# Mutations at the interface of a nanobody and a BLUF domain protein

The target was a BLUF domain-containing protein from Sphingomonadales: MLQIVYISTATGTVDTAAILTTSRRNNARDGLTGLLYTNGKRFLQVLEGDIANVERALGRIDADPRHRAMVVLSSRDVNAREFGGWAMAERVAGDDGDAFVARVRALVAQASPSVRATFDGFVQLHRAA

The starting binder was a nanobody of 125 residues: QVQLQESGGGLVQPGGSLRLSCAASGFTSGIPTVGWFRQAPGKEREFVAASMWRGGSTNYADSVKGRFTISTDNAKNTVYLQMNSLNSGDTAVYYCAATNRFSSKYYEPELYDYWGQGTQVTVSS

Structure prediction before any mutation:
Amino acid sequence: MLQIVYISTATGTVDTAAILTTSRRNNARDGLTGLLYTNGKRFLQVLEGDIANVERALGRIDADPRHRAMVVLSSRDVNAREFGGWAMAERVAGDDGDAFVARVRALVAQASPSVRATFDGFVQLHRAA
Amino acid sequence: QVQLQESGGGLVQPGGSLRLSCAASGFTSGIPTVGWFRQAPGKEREFVAASMWRGGSTNYADSVKGRFTISTDNAKNTVYLQMNSLNSGDTAVYYCAATNRFSSKYYEPELYDYWGQGTQVTVSS
């Protein structure tokens, strides 16, 4: 199955509860699991599932006017889900959120300078919020 | 660190075929989007084909639909462009390009952060 980690930017006021409700419904239908962490305007997310369904989900997010600047940080073939079994679970600042961010940092450690800079920019902004 | 290298260009007769390769190195997390572009002398670089991440969705310029096929070998981090039924209008330098961004604007050169050096394809009798 495909594991994809990405950052996206909200174009307006963030309604995290509505995003979670929509993501949970869509992901449950499509056999996807994921995590979401937000700093108020940007989202760090992981999705795991079948490649066709993951791509379709990303296509819907790209077409949604509430999101912009979707940048893939990591993409891997995995034999089993590595980020839990929830259709979408929110991670918030604190132990669970810091653990998710640290895991993503490990995934991007050997990525291109552009990818690392995008991730580092996300980390800096979440601390300011 | 991220490098793209095209190969497989050359001289071919009208109606002939070529297969271009784009070898990617320095990607440790896979290649999210790869595109092929071409530039004929005196013209702007134009979109040819794109493969959404790991052999996902494929898209083609109208001028090449049905003749060209983009494919990937994820184990080798290599993208291919199979070009069939070539005509003189296909003569150009062909470039592969890559981006970590996911976007429906895959036909725009500005989406792509990494570019190869290009390989010449010449179709002449």

The site combined target strands (L2, I4 and V71 to D77), the adjoining M70, a helix bearing E55, L58, G59 and D62, and a patch from Q110 to V115. The binder's CDR1 lay near target S75 and Q110, CDR2 near L2 and E55, and CDR3 near D62 and M70. Numbering is sequential along each chain and follows no antibody scheme.

All structures and binding effects were computed, and experiments might show otherwise. Each trial was compared with the parent, the best design up to that point.

## Trial 1: S29A+S103D

Predicted affinity after S29A+S103D was reduced. Binder S29 had rested against target S74 and shared a backbone hydrogen bond with S75, while binder S103 grazed target D62. The variant could not be placed reliably, so repulsion between the new aspartate and D62 remained only a possible cause.

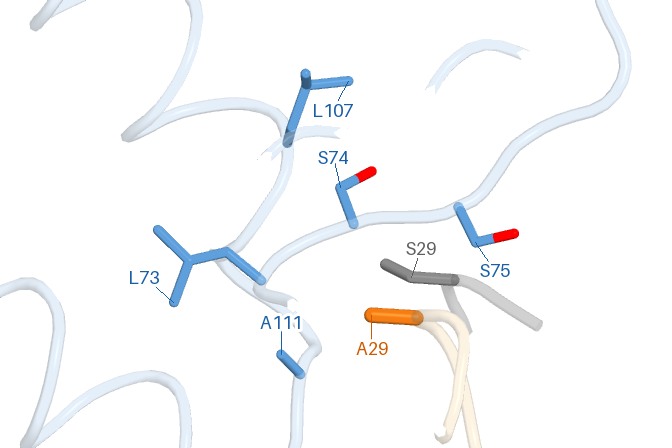
S29A near target S74 and S75, with the old side chain gray, the new one orange and target residues blue. Only one of the repeated predictions is pictured each time, with dashes for its possible hydrogen bonds; only those that persist from model to model count as bonds in the text.

## Trial 2: T28A+R101V

The T28A+R101V variant was predicted to bind about as well as the parent, which was retained. Alanine kept contact with target Q110 but lost the threonine's hydrogen bond to its backbone. Binder position 101 only brushed target M70 and V71 in either form. Neither original side chain appeared essential.

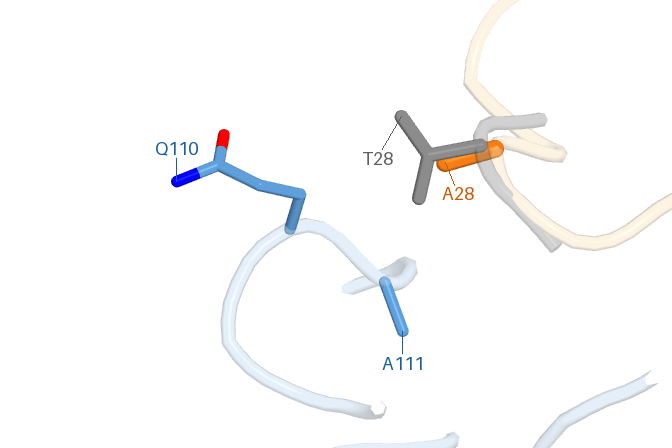
T28A beside target Q110 and A111.

## Trial 3: G30F+F102R

With G30F+F102R, the complex was expected to form less readily, and no dependable structure emerged. Binder F102 had lain against target L58, G59, D62 and M70, a partly nonpolar surface that may have suited arginine poorly. Bulk at binder G30, previously just touching target S75, could also have interfered.

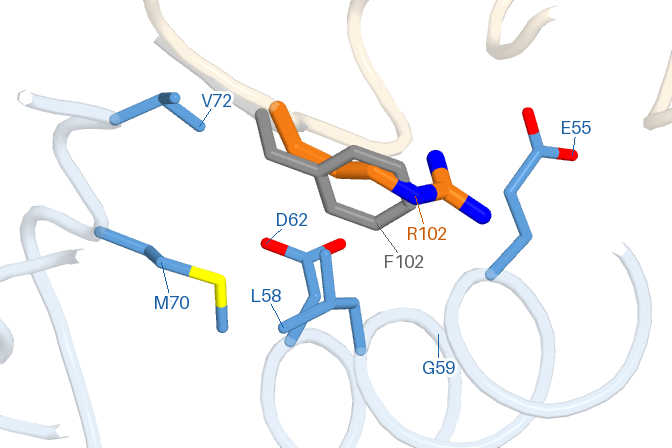
F102R laid onto the parent's pose, among target L58, G59, D62 and M70.

## Trial 4: M52F+F102Y

For M52F+F102Y, predicted affinity improved, and the variant became the parent. Binder M52 had scarcely reached target E55, whereas phenylalanine pressed against it. Binder Y102 kept the contacts with target L58, D62 and M70, including a backbone hydrogen bond to M70, but no longer rested on G59. Binder R54 also gained contact with target R76. Fuller packing plausibly helped, although the two mutations were not tested apart.

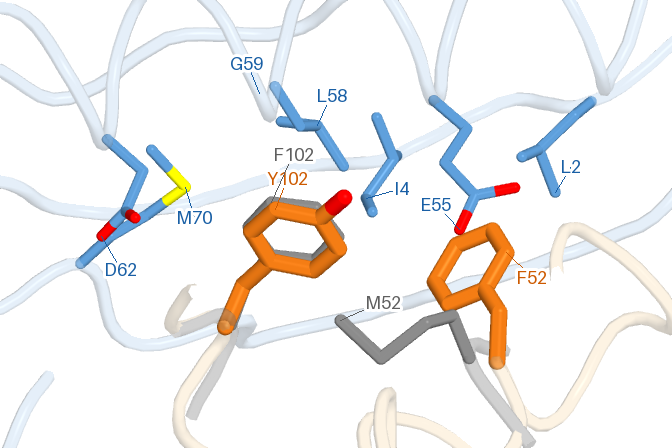
M52F+F102Y with target L2, I4, E55, L58 and M70.

## Trial 5: S29T+Y102H

Compared with the parent, the binder carrying S29T+Y102H showed a large loss of predicted affinity. Histidine kept target L58 and M70 but lost D62, and binder R54 lost target R76. CDR1 meanwhile gained contacts, T29 with target S74 and S75, and T28 with target Q110 and A111. The smaller, more polar ring at 102 may have cost more than these additions supplied.

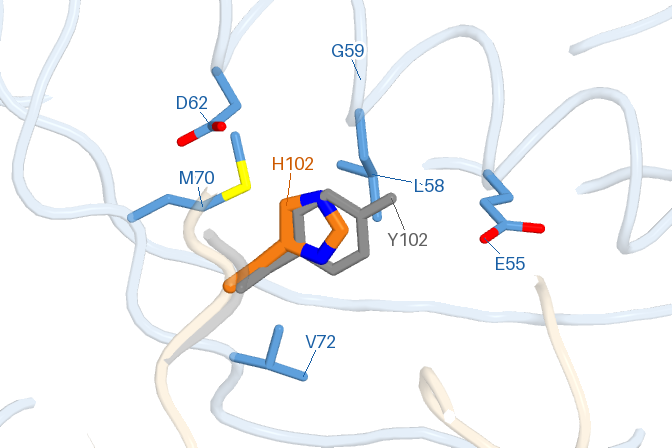
Y102H among target L58, D62 and M70.

## Trial 6: P32S+S57K

Modelled affinity after P32S+S57K was improved, and both mutations were carried forward. Binder S57 had hydrogen-bonded to target E55; lysine instead lay along that glutamate and formed a salt bridge, a plausible source of the gain. Binder S32 met target V72 as proline had. Elsewhere, binder S29 gained hydrogen bonds to target S75 and binder F52 reached target L58, while binder N100 lost target V115.

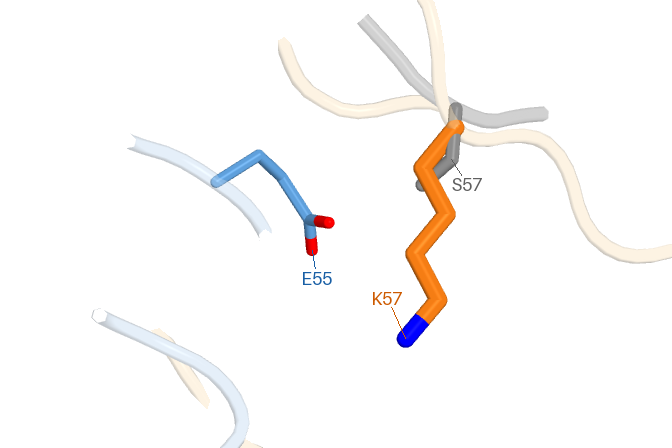
S57K beside target E55.

## Trial 7: G55S+Y114F

The G55S+Y114F variant was predicted to bind more loosely than the parent. Serine added contact with target E55, but removing the hydroxyl of binder Y114 ended a hydrogen bond to target S114. Binder F52 also lost target L2 and I4, suggesting that replacing the flexible glycine may have shifted CDR2.

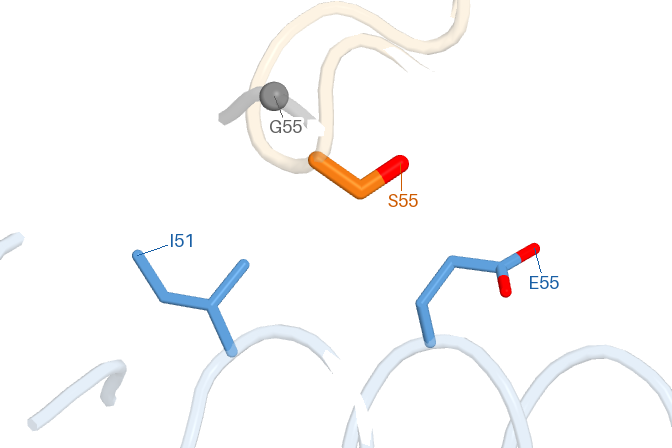
G55S near target I51 and E55.

## Trial 8: G30S+R54G

With G30S+R54G, the complex was predicted to form less readily. Binder R54 had stretched across target L2, S75 and R76 and formed a salt bridge with D77; glycine merely skimmed target I51. Binder S30 gained contacts with target L73 and V115, apparently too little to offset the missing arginine.

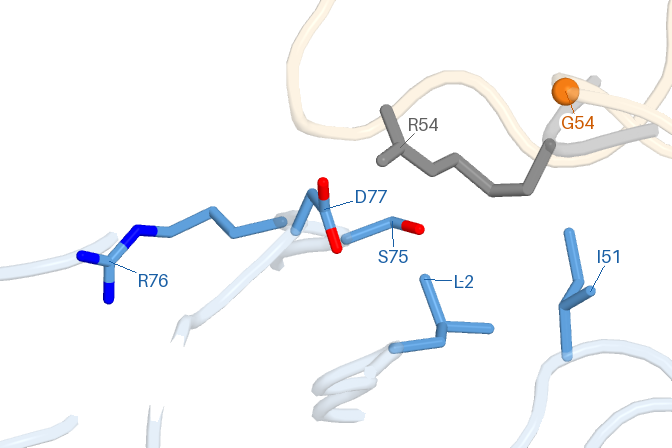
R54G with target L2, S75, R76 and D77.

## Trial 9: F27N+F52E

For F27N+F52E, computed affinity declined sharply, and the binder's placement became uncertain. Binder F27 had covered target Q110, A111, S112 and V115, and binder F52 had covered target L2, I4, E55 and L58. Two polar replacements probably sacrificed hydrophobic packing, and the new glutamate may also have repelled E55.

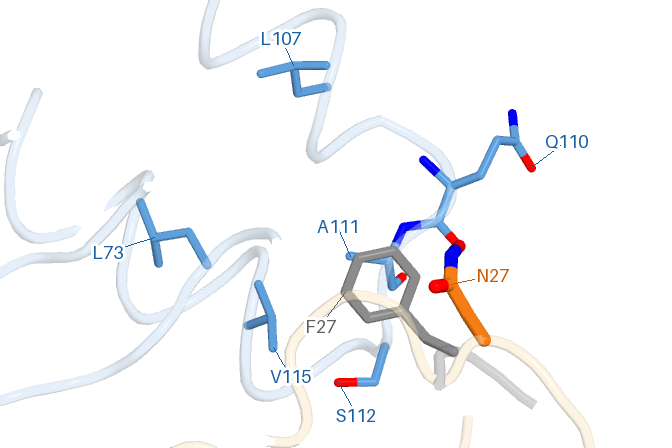
F27N beside target Q110, A111, S112 and V115.

## Trial 10: F52L+Y102F

Relative to the parent, the binder carrying F52L+Y102F showed a large loss of modelled affinity. Leucine retained target E55 but not L2, I4 or L58. In this parent, binder Y102 had hydrogen-bonded to both the side chain and backbone of E55. Phenylalanine, lacking the hydroxyl, lost its hold on E55 while keeping its other contacts. Either loss could have contributed.

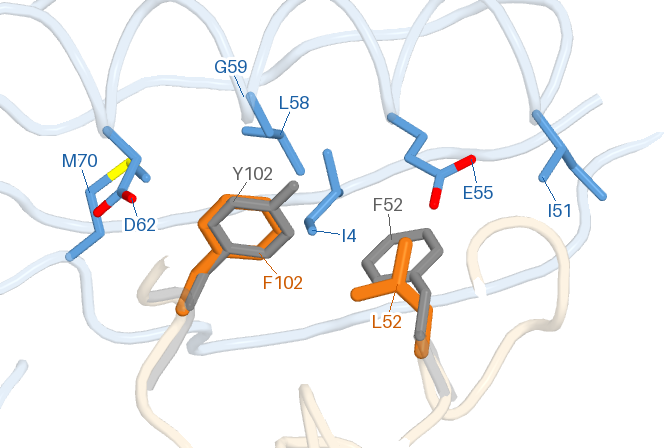
F52L+Y102F among target I4, E55, L58 and M70.

## Trial 11: G30S+Y114L

Predicted affinity after G30S+Y114L was improved, making this variant the parent. Where glycine had made only glancing contact, binder S30 hydrogen-bonded to the backbone of target L73 and rested against V115. Binder L114 gave up the bond to target S114 and made no lasting contact, and binder F27 lost target S112. Serine seemed the likelier source of the gain, which also pointed to R54G as the liability in trial 8.

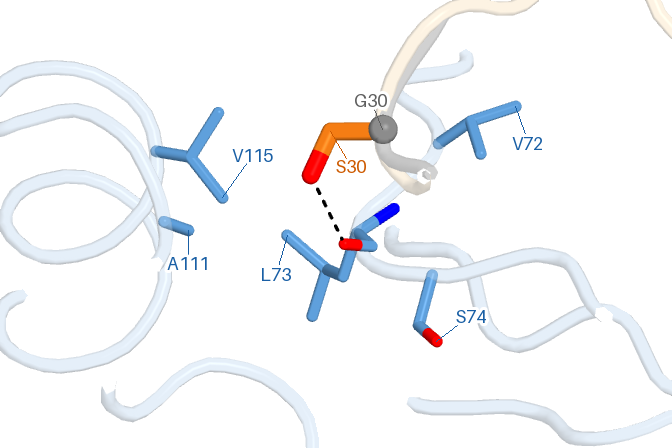
G30S near target L73 and V115.

## Trial 12: Y102F+S103I

The Y102F+S103I variant was predicted to bind far more loosely than the parent. Phenylalanine again lost the bonds to target E55, while isoleucine, like serine, hardly met target D62. Binder S29 and S30 each lost a hydrogen bond, and binder F52 lost target L2. The tyrosine hydroxyl may therefore have helped seat the wider interface, though an effect of S103I was not excluded.

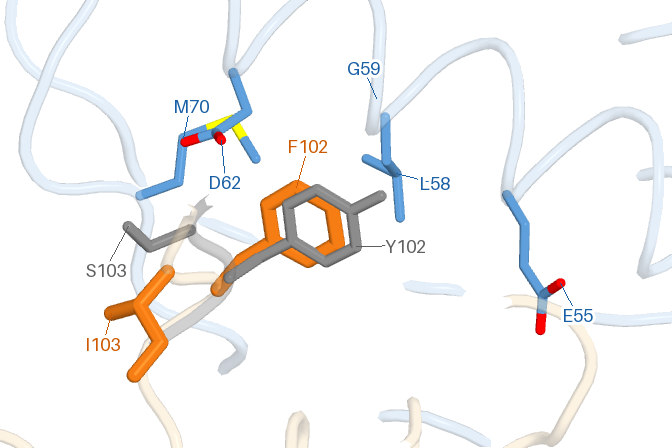
Y102F+S103I with target E55, L58, D62 and M70.

## Trial 13: S30D+R54S

With S30D+R54S, the complex was expected to form much less readily, and its geometry was unresolved. Serine at 54 could not replace the salt bridge to target D77. Aspartate at 30 probably fitted poorly where a neutral hydroxyl had met the backbone of target L73 beside nonpolar V115.

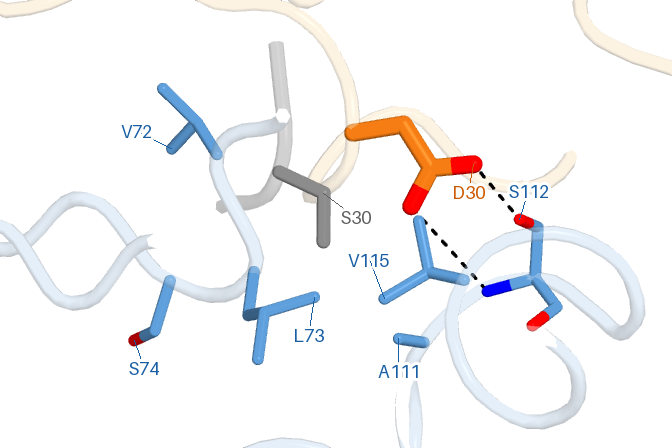
S30D among target V72, L73 and V115.

## Trial 14: S29Y+S30I

For S29Y+S30I, predicted affinity fell steeply. Tyrosine lost the backbone bonds to target S75 and only grazed S112. Isoleucine lay against target V72 and L73 without the serine's hydrogen bond. Binder T28 gained a backbone bond to target S112, but binder F27 lost target Q110 and A111, suggesting that the larger side chains had displaced CDR1.

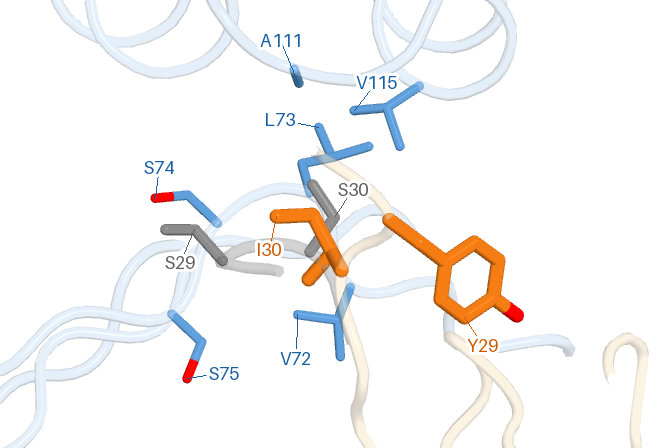
S29Y+S30I along target V72, L73, S74 and S75.

## Trial 15: F52Y+S103V

Against the parent, the binder carrying F52Y+S103V showed a large loss of computed affinity. Without a trustworthy structure, contacts could not explain it. An added hydroxyl may have been hard to accommodate where binder F52 had met target L2, I4 and L58, or the branched valine may have disturbed CDR3.

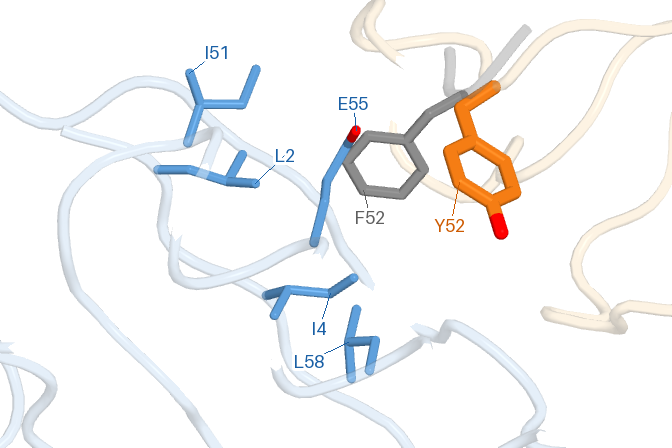
F52Y among target L2, I4, E55 and L58.

## Trial 16: F52L+Y102F

Predicted affinity after F52L+Y102F, now made in the parent carrying S30 and L114, was reduced. As in trial 10, leucine lost target L2, I4 and L58, and phenylalanine lost the bonds to target E55. New hydrogen bonds from binder R54 and G56 to target S75 and E55, respectively, may have made the decline milder this time.

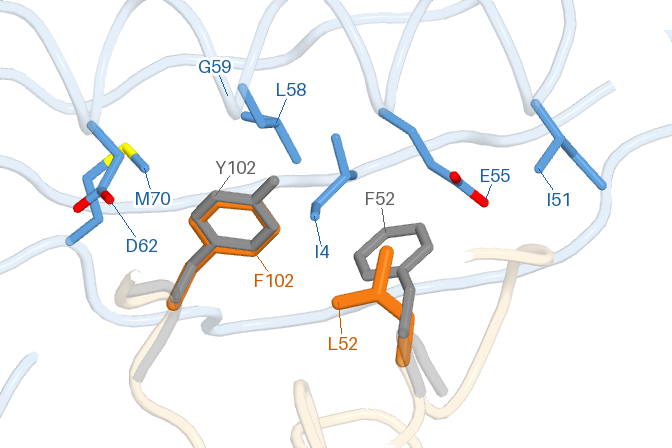
F52L+Y102F with target I4, E55, L58 and D62.

## Trial 17: F52L+R54G

The F52L+R54G variant was predicted to bind far more weakly than the parent and had no reliable placement. Binder F52 and R54 had both touched target L2 and together reached from the helix to D77. Shortening both probably removed much of the grip of CDR2.

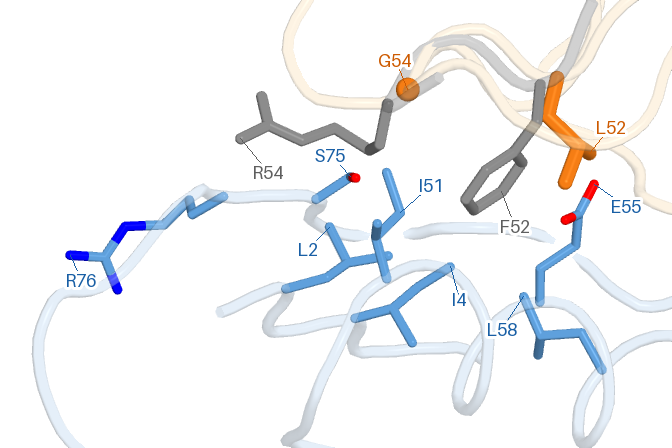
F52L+R54G with target L2, I4, E55, S75 and R76.

## The design carrying G30S+P32S+M52F+S57K+F102Y+Y114L

The best design came from trial 11 and included the mutations of trials 4 and 6. Its interface was modelled with confidence, and its predicted binding was far better than that of the starting nanobody.

Its sequence was: QVQLQESGGGLVQPGGSLRLSCAASGFTSSISTVGWFRQAPGKEREFVAASFWRGGKTNYADSVKGRFTISTDNAKNTVYLQMNSLNSGDTAVYYCAATNRYSSKYYEPELYDLWGQGTQVTVSS

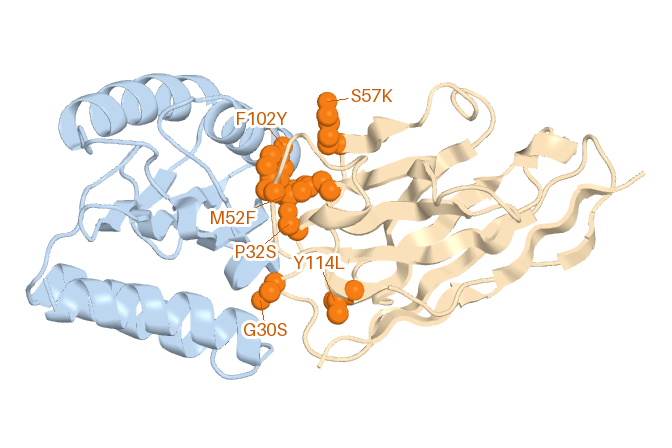
The whole final complex, with the target pale blue, the binder pale orange and side chains that differ from the start as orange spheres.

## What the predictions favored

The predictions favored two aromatic residues against the target helix: binder F52, spanning target L2, I4, E55 and L58, and binder Y102, covering target L58 and M70 while hydrogen-bonding to E55. Long, basic side chains complemented them, with binder R54 pairing with target D77 and binder K57 lying against E55, although the lysine's salt bridge was absent from the final model.

Along the target strand from V72 to S75, the favored design had small serines at binder positions 29, 30 and 32 and a backbone bond from binder N100. Binder F27 covered target Q110 and A111, whereas the original side chains at binder positions 28, 101 and 114 appeared replaceable.

The changes to avoid were bulk or negative charge at binder position 30, leucine, glutamate or tyrosine at 52, a shortened side chain at 54, and the tested replacements of Y102. Variants altering F27, S29, G55 or S103 also fared poorly. Because every trial joined two mutations, each single-position preference remained an inference.